Designing a nanobody against an actinomycete carrier domain

The target is a carrier domain-containing protein from Actinomycetes, possibly one domain of a longer chain. Carrier domains are small helical proteins that ferry chemical intermediates between enzymes on a flexible arm attached to a conserved serine.

Target sequence: MWDESFGELLRKHLPLLESGDELTPDLSLRDFGLDSMGMVSLLSSLEDMYGVRFVDDALNDDNFATPETLWNALAAMR

The binder is a nanobody, a single antibody domain that usually recognizes its target through three variable loops, the CDRs. Residues in both chains are numbered sequentially along the sequences shown.

Starting nanobody: QVQLVESGGGLVQPGGSLRLSCAASRSISSFDGMGWYRQAPGKERESVASHVRGSMTIYADSVKGRFTISRDNAKNTVYLQMNSLKPEDTAVYYCTTYESRSSELSWGQGTQVTVSS

The site combines helical residues (Arg30, Ser36, Met37, Met39, Val40, Leu43, Ser44, Glu47, Asp61 and Phe64) with loop residues (Asp35, Arg53, Phe54, Asp56, Leu59 and Asn60). It therefore offers greasy side chains bordered by acidic and polar ones. Structures and outcomes alike are computed here, not measured.

In the starting model, the second CDR of the nanobody does much of the work. Its Val52 rests against target Val40, Arg53 pairs with Glu47, Ser55 hydrogen-bonds to Asp56, and Met56 and Ile58 both reach Met39. Tyr98 and Leu105 of the third CDR cover Val40 and Met37, while framework residues Tyr37 and Ser47 hydrogen-bond to Asp35 and Ser36. This design is the first baseline, and each step is compared with the baseline of the moment.

Step 1 makes the double mutation Asp32Trp/Ser55Lys, and the result is a much poorer predicted binder, so the baseline stays. Asp32, in the first CDR, only grazes target Val40, whereas Ser55 hydrogen-bonds to Asp56. With both changed, the model no longer settles on a trustworthy placement, so the new contacts cannot be read. A lysine near Asp56 looks reasonable on charge alone, and the pair does not show which change does the harm.

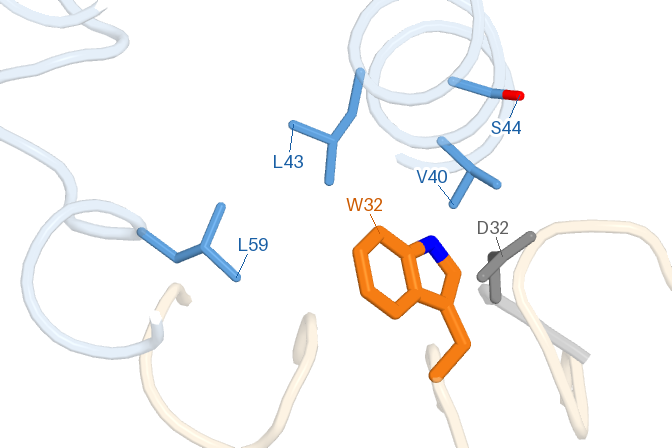
Close-up of Asp32Trp, with the old side chain in gray, the new one in orange, and target residues Val40, Leu43, Ser44 and Leu59 in blue. Dashes in these pictures mark polar contacts in a single prediction; only those that persist from model to model count as bonds in the text.

Step 2 tries Ser50Glu, which is predicted to be damaging; the baseline is kept. Ser50 opens the second CDR and sits close to target Ser36 and Met37 without a strong contact. The glutamate model gives no reliable pose. A likely reason is that a larger, negatively charged side chain is a poor replacement for a small neutral one beside Met37.

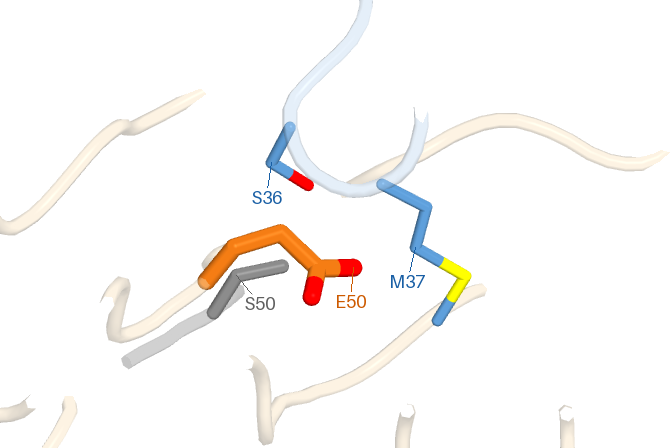
Close-up of Ser50Glu with target residues Ser36 and Met37.

In step 3, Gly35Arg/Arg53Lys is expected to be a much weaker binder, and it is set aside. Gly35, in the first CDR, lies near target Met37. The nanobody's Arg53 has a far busier role: it packs on Leu43 and Leu59, hydrogen-bonds to Ser44 and forms a salt bridge with Glu47, despite the target's own Arg53 nearby. The interface cannot be modelled reliably after the change. Lysine keeps the positive charge, so charge loss at position 53 is not the explanation, and the two mutations cannot be separated.

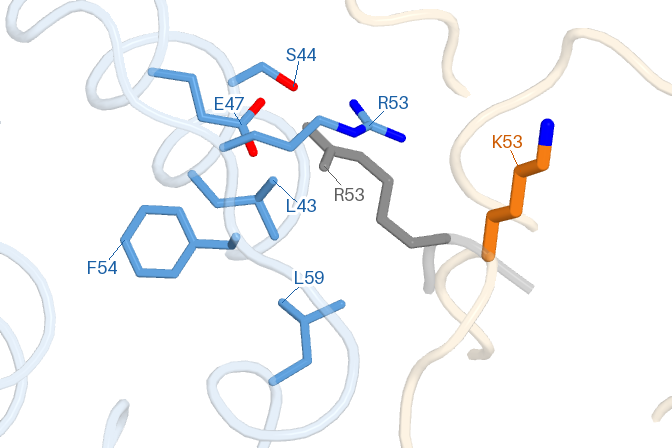
Close-up of Arg53Lys, laid onto the earlier design's pose, with target residues Leu43, Ser44, Glu47, Arg53, Phe54 and Leu59.

Step 4 combines Ser55Ile/Ser100Ala and yields a better predicted binder, which becomes the new baseline. At position 55, a hydrogen bond to Asp56 is exchanged for packing on Leu59. Position 100, in the third CDR, stays just within reach of target Ser44 either way. Elsewhere, Arg53 loses its packing on Leu43 and Ile58 its packing on Ser36, so the gain is not simply a matter of more contacts. Isoleucine plausibly suits the greasy surface of Leu59, but the two mutations were not tested apart.

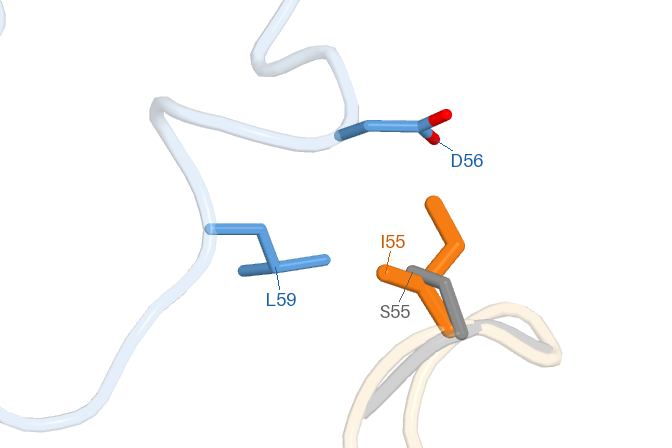
Close-up of Ser55Ile with target residues Asp56 and Leu59.

Asp32Lys, in step 5, gives a poorer predicted binder, and the baseline does not move. The lysine comes near Val40, Ser44 and Glu47, where the aspartate merely skirted Val40. Some packing appears elsewhere, from Arg53 on Leu43, Ile58 on Ser36 and Thr96 on Met37. In return, Arg53 loses its hydrogen bond to Ser44 and Ile55 its packing on Leu59. Lysine near Glu47 should be agreeable on charge, so the contacts do not clearly account for the decline.

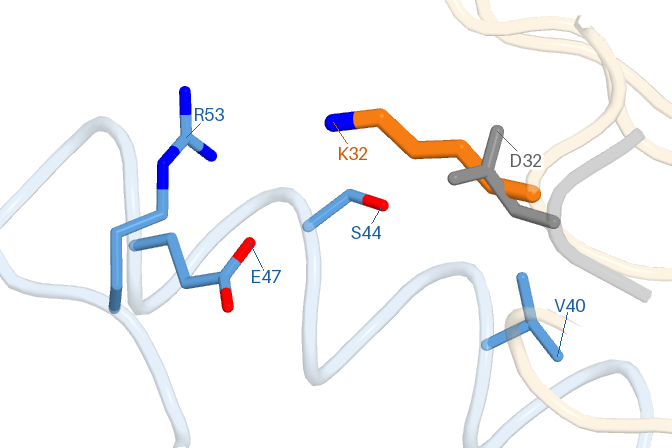
Close-up of Asp32Lys with target residues Val40, Ser44, Glu47 and Arg53.

Step 6 changes Tyr98Ile in the third CDR and is predicted to be damaging, so it is not carried forward. Tyr98 lies on Val40 and Ser41; the isoleucine keeps both contacts and adds Met37. Ser47 also gains packing on Asp35, and Ile58 on Ser36, while Tyr37 loses its hydrogen bond to the backbone of Met37. That lost bond may contribute, but the contacts as a whole do not explain the result.

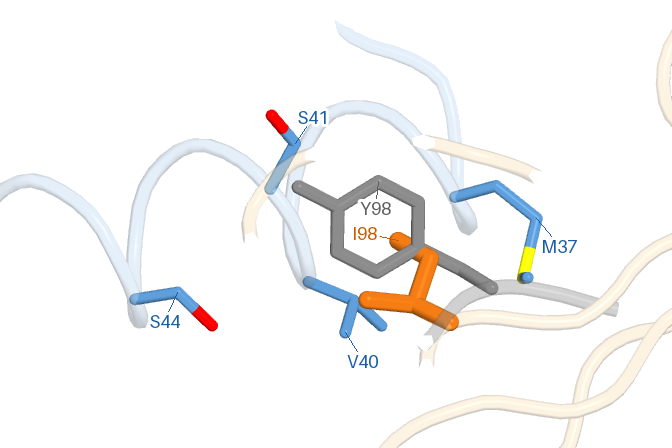
Close-up of Tyr98Ile with target residues Met37, Val40, Ser41 and Ser44.

With Met56Val/Ala100Leu, step 7 arrives at a much weaker expected binder, and the baseline holds. Met56, in the second CDR, spans Met39, Leu59, Asn60 and Asp61, while Ala100 only approaches Ser44. No dependable pose survives the pair. Valine is shorter than methionine and may not cover the same stretch, though the leucine at position 100 could equally be at fault.

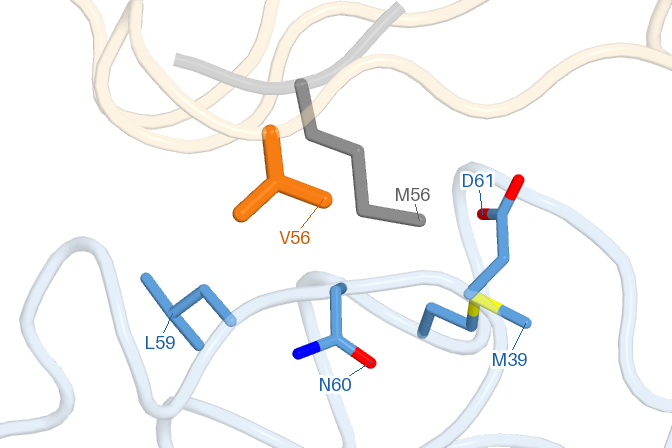
Close-up of Met56Val with target residues Met39, Leu59, Asn60 and Asp61.

Step 8 returns to the same position with Met56Trp, predicted to be advantageous and adopted as the new baseline. The tryptophan keeps all four of methionine's contacts, extends to Phe64 and hydrogen-bonds to Asp61. Arg53 packs on Leu43 again, and Ile58 shifts from Met39 to Ser36. Because this is a single mutation, the gain belongs to it: a large aromatic that can also hydrogen-bond appears to suit this mixed patch.

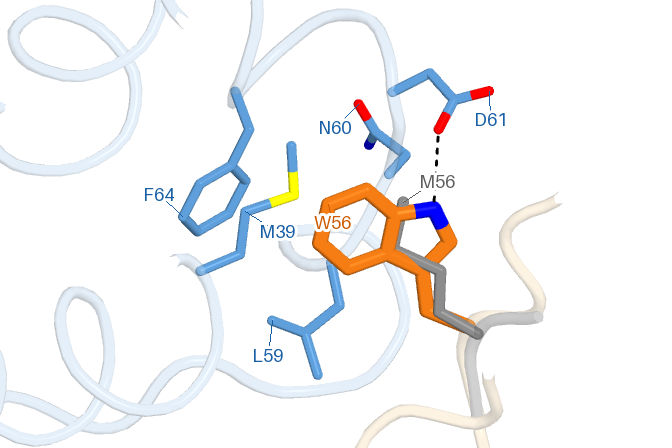
Close-up of Met56Trp with target residues Met39, Leu59, Asn60, Asp61 and Phe64.

Asp32Arg/Ser50Thr, in step 9, is predicted to be tolerated, performing about level with the baseline, which stays in place. Arg32 gains a hydrogen bond to Ser44 and a salt bridge with Glu47. Thr50 keeps the hydrogen bond that Ser50 now makes to Ser36 and packs on that residue too. Against this, Arg53 loses its packing on Leu43 and Leu59, and Ile55 also leaves Leu59. The new polar contacts may be offset by that lost packing.

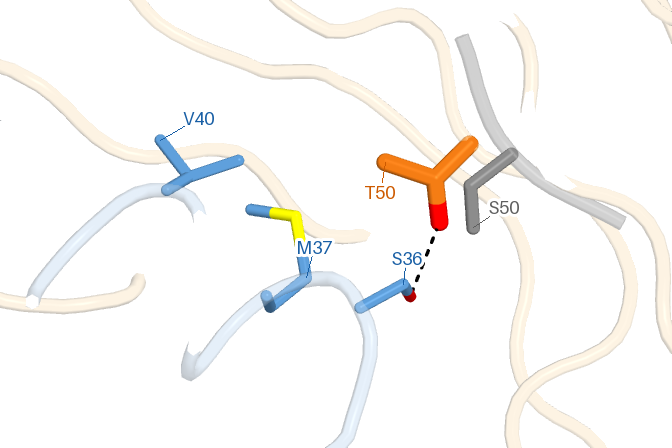
Close-up of Ser50Thr with target residues Ser36, Met37 and Val40.

Step 10 tests Trp56Gln, a much poorer predicted binder, and the tryptophan remains. The baseline side chain covers Met39, Leu59, Asn60, Asp61 and Phe64 and hydrogen-bonds to Asp61; with glutamine the model finds no reliable arrangement. Glutamine can still hydrogen-bond, so the missing aromatic bulk is the likelier cause.

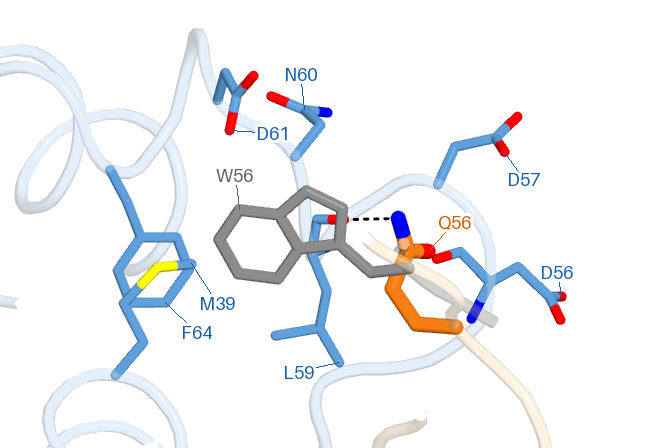
Close-up of Trp56Gln with target residues Met39, Asp56, Asp57, Leu59, Asn60, Asp61 and Phe64.

The pair Gly35Ser/Leu105His makes step 11, predicted to be strongly damaging and left behind. Ser35 now lies close to Ser36 instead of Met37. In the third CDR, His105 still packs on Met37 as Leu105 did, and Trp107 joins it there, while Ile58 loses Ser36. These contacts change too little to explain so large a drop, and neither mutation can be singled out.

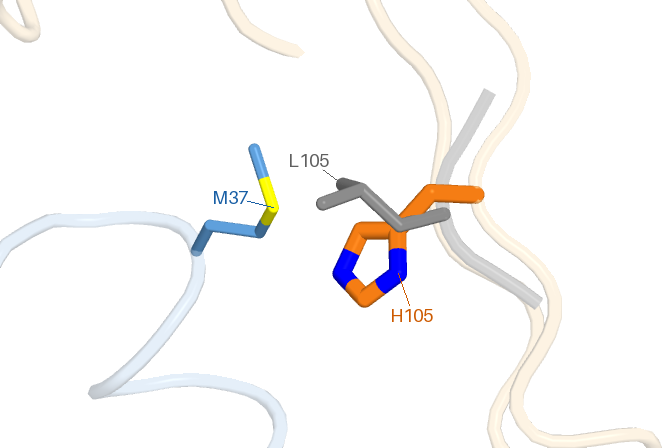
Close-up of Leu105His with target residue Met37.

Step 12, Gly33Leu/Arg53Thr, is expected to be a much weaker binder, and the baseline is unchanged. Gly33, in the first CDR, sits near Met37 and Val40 with no side chain to offer. Arg53 still bridges to Glu47, hydrogen-bonds to Ser44 and packs on Leu43 and Leu59. The altered interface has no trustworthy pose. Threonine is short and uncharged, so it cannot replace the salt bridge, but this step alone does not assign the blame.

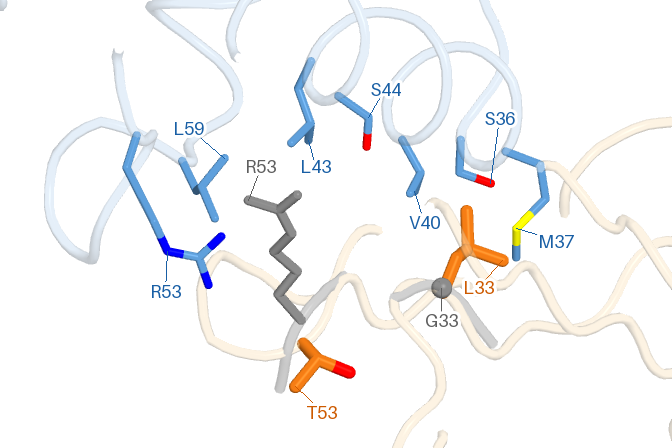
Close-up of Arg53Thr and Gly33Leu, laid onto the earlier design's pose, with target residues Ser36, Met37, Val40, Leu43, Ser44, Arg53 and Leu59.

Val52Thr, the mutation in step 13, is predicted to be strongly damaging and is dropped. Position 52, in the second CDR, packs on Val40 before and after; the only other listed change is that Arg53 loses Leu43. Threonine is close to valine in size but more polar, which may be unwelcome against Val40.

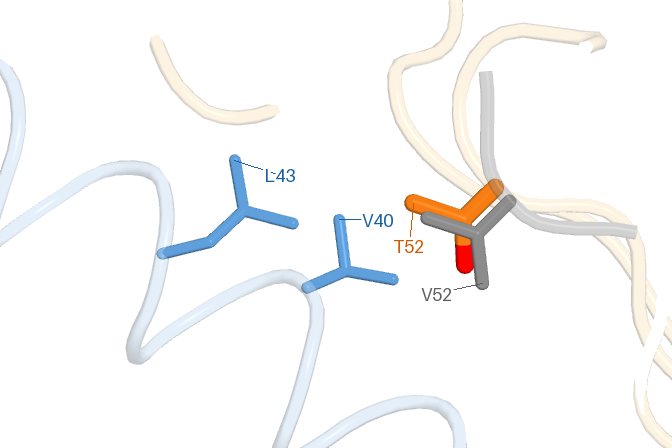
Close-up of Val52Thr with target residues Val40 and Leu43.

In step 14, Trp56Arg proves a much poorer predicted binder, and tryptophan again stays. The arginine forms a salt bridge with Asp61, hydrogen-bonds to the backbone of Leu59 and packs on Leu59, but it gives up Met39, Asn60 and Phe64. Ser50 also loses its bond to Ser36, and Arg53 its packing on Leu43 and Leu59. A favorable charge pair does not seem to repay the lost hydrophobic cover.

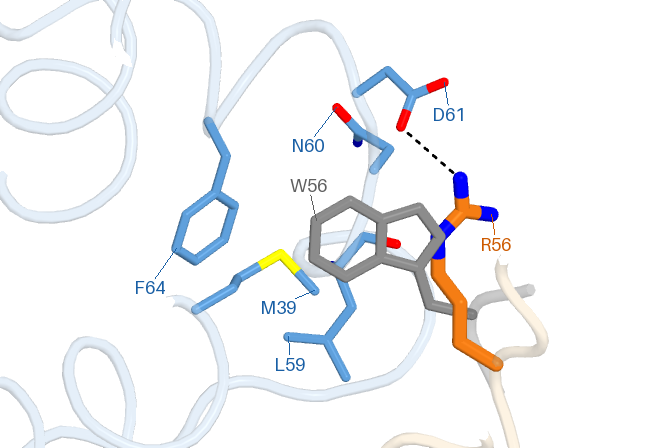
Close-up of Trp56Arg with target residues Met39, Leu59, Asn60, Asp61 and Phe64.

Step 15 joins Arg53Tyr/Tyr98Asn, again with a much weaker expected binder and no change of baseline. Arg53 loses the charge that pairs with Glu47, and Tyr98, which lies on Val40 and Ser41, becomes a smaller polar residue. The pose is no longer reliable. Either loss could matter, and the pair leaves them entangled.

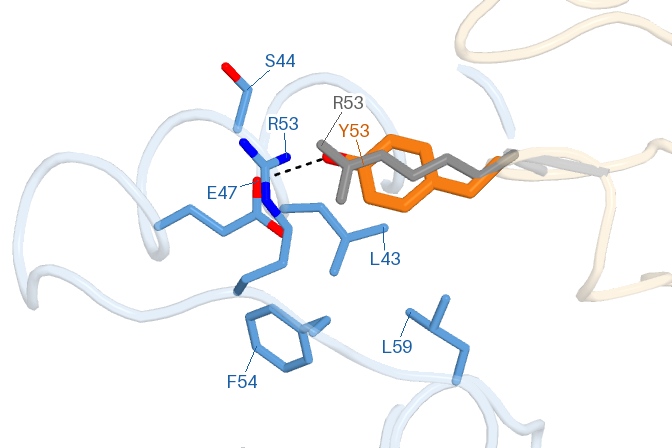
Close-up of Arg53Tyr with target residues Leu43, Ser44, Glu47, Arg53, Phe54 and Leu59.

Gly33Leu alone is step 16, and it is a better predicted binder, so it enters the baseline. The new side chain packs on Ser36, Met37 and Val40, where glycine had only been nearby. Asp32 now packs on Val40, Tyr98 reaches Met37, and Tyr37 exchanges packing on Asp35 for a hydrogen bond to Ser36. A greasy side chain filling space beside Met37 and Val40 is a sensible explanation. Since step 12 started from the same baseline, its failure probably traces to Arg53Thr.

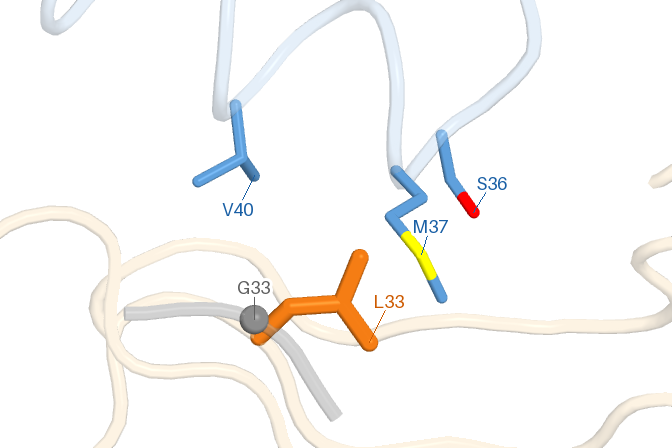
Close-up of Gly33Leu with target residues Ser36, Met37 and Val40.

Step 17 isolates position 53 with Arg53Asn, which is predicted to be strongly damaging; arginine is retained. In this baseline Arg53 bridges to Glu47, hydrogen-bonds to the backbone of Phe54 and packs on Leu59. Asparagine merely comes near Leu43 and Leu59. Losing both the charge and the reach of arginine probably accounts for much of the drop.

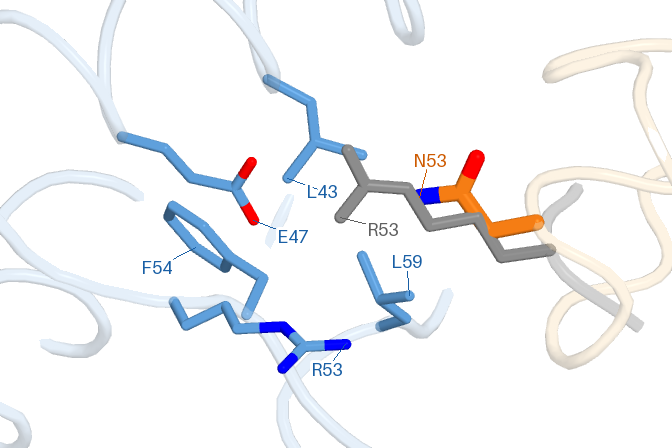
Close-up of Arg53Asn with target residues Leu43, Glu47, Arg53, Phe54 and Leu59.

Tyr59Ile/Tyr98Ile, step 18, is predicted to be advantageous and becomes the baseline. Position 59, in the second CDR, uses its backbone to hydrogen-bond to Arg30, and that bond survives. Ile98 keeps Tyr98's packing on Met37 and Val40. Tyr37 regains Asp35, Ile58 regains Met39, and Thr96 packs on Met37. The same change at position 98 was unfavorable in step 6; either the altered surroundings or Ile59 could explain the reversal, and the contacts do not decide between them.

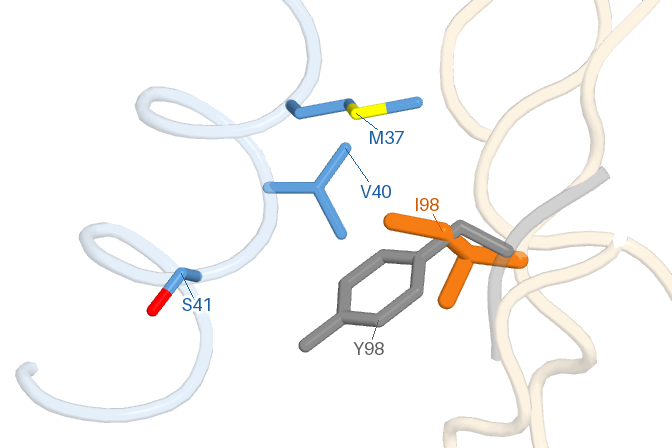
Close-up of Tyr98Ile with target residues Met37, Val40 and Ser41.

Step 19, Val52Ile/Ile58Val, is expected to be a stronger binder and replaces the baseline. Ile52 extends the packing on Val40 to Ser36 and Met39, while Val58 keeps Met39 but releases Ser36. Arg53 packs on Leu43 once more. The second CDR seems to have passed some bulk from position 58 to position 52, though the two changes were not separated.

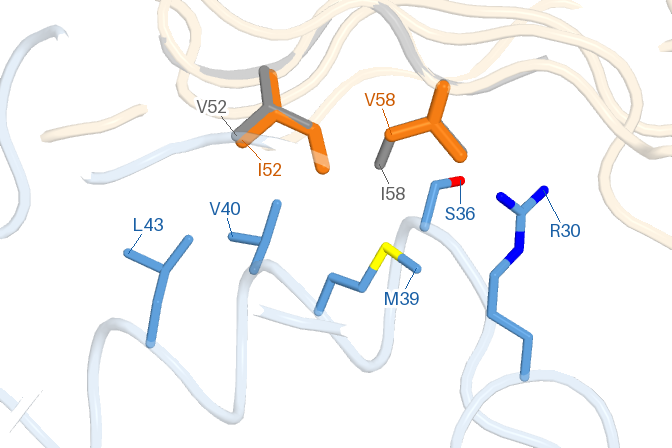
Close-up of Val52Ile and Ile58Val with target residues Arg30, Ser36, Met39, Val40 and Leu43.

The design from step 19 is the best of the run, and it is predicted to be a far better binder than the starting nanobody. It carries Gly33Leu, Val52Ile, Ser55Ile, Met56Trp, Ile58Val, Tyr59Ile, Tyr98Ile and Ser100Ala.

Best design: QVQLVESGGGLVQPGGSLRLSCAASRSISSFDLMGWYRQAPGKERESVASHIRGIWTVIADSVKGRFTISRDNAKNTVYLQMNSLKPEDTAVYYCTTIEARSSELSWGQGTQVTVSS

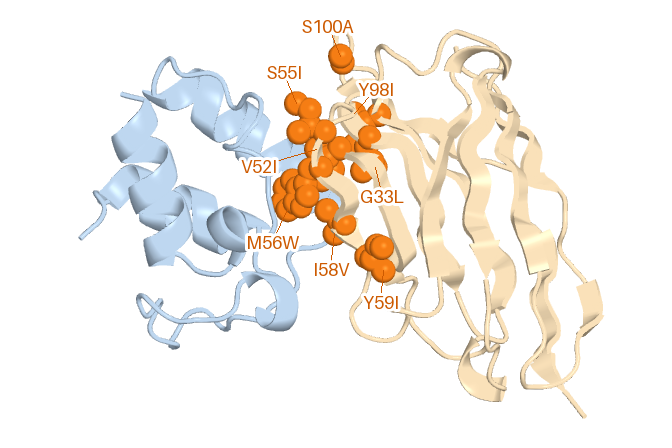
The whole complex, with the target in pale blue, the binder in pale orange, and the side chains that differ from the start as orange spheres.

Taken together, the predictions favor a binder that covers the greasy ridge of Met37, Met39, Val40 and Leu59 while keeping a positive charge for Glu47. Position 56 of the nanobody has the clearest preference: tryptophan improves on methionine, while glutamine and arginine are both strongly unfavorable there. Position 53 favors arginine. Asparagine fails alone, threonine very probably does too, and lysine and tyrosine appear only in failed pairs.

Around Met37 and Val40, the predictions favor leucine at position 33 and an aliphatic residue at position 52, where threonine is costly and isoleucine does well alongside Ile58Val. Isoleucine at 55 and 98 belongs to the best design, but its share of the credit is uncertain, and at 98 it was unfavorable in an earlier background. Position 50 is best kept small and able to hydrogen-bond to Ser36; glutamate is unfavorable. Framework residues Tyr37 and Ser47, never mutated here, supply polar contacts to Asp35 and Ser36 that look worth preserving.

The cautions are similar in kind. Adding positive charge at position 32 brought no predicted gain, even when it formed a salt bridge with Glu47. Changes to Gly35 appeared only in pairs that failed badly, so leaving it alone is prudent rather than proven. Above all, a new polar contact is not predicted to pay for itself when it costs hydrophobic cover, and similar contacts do not guarantee a similar outcome.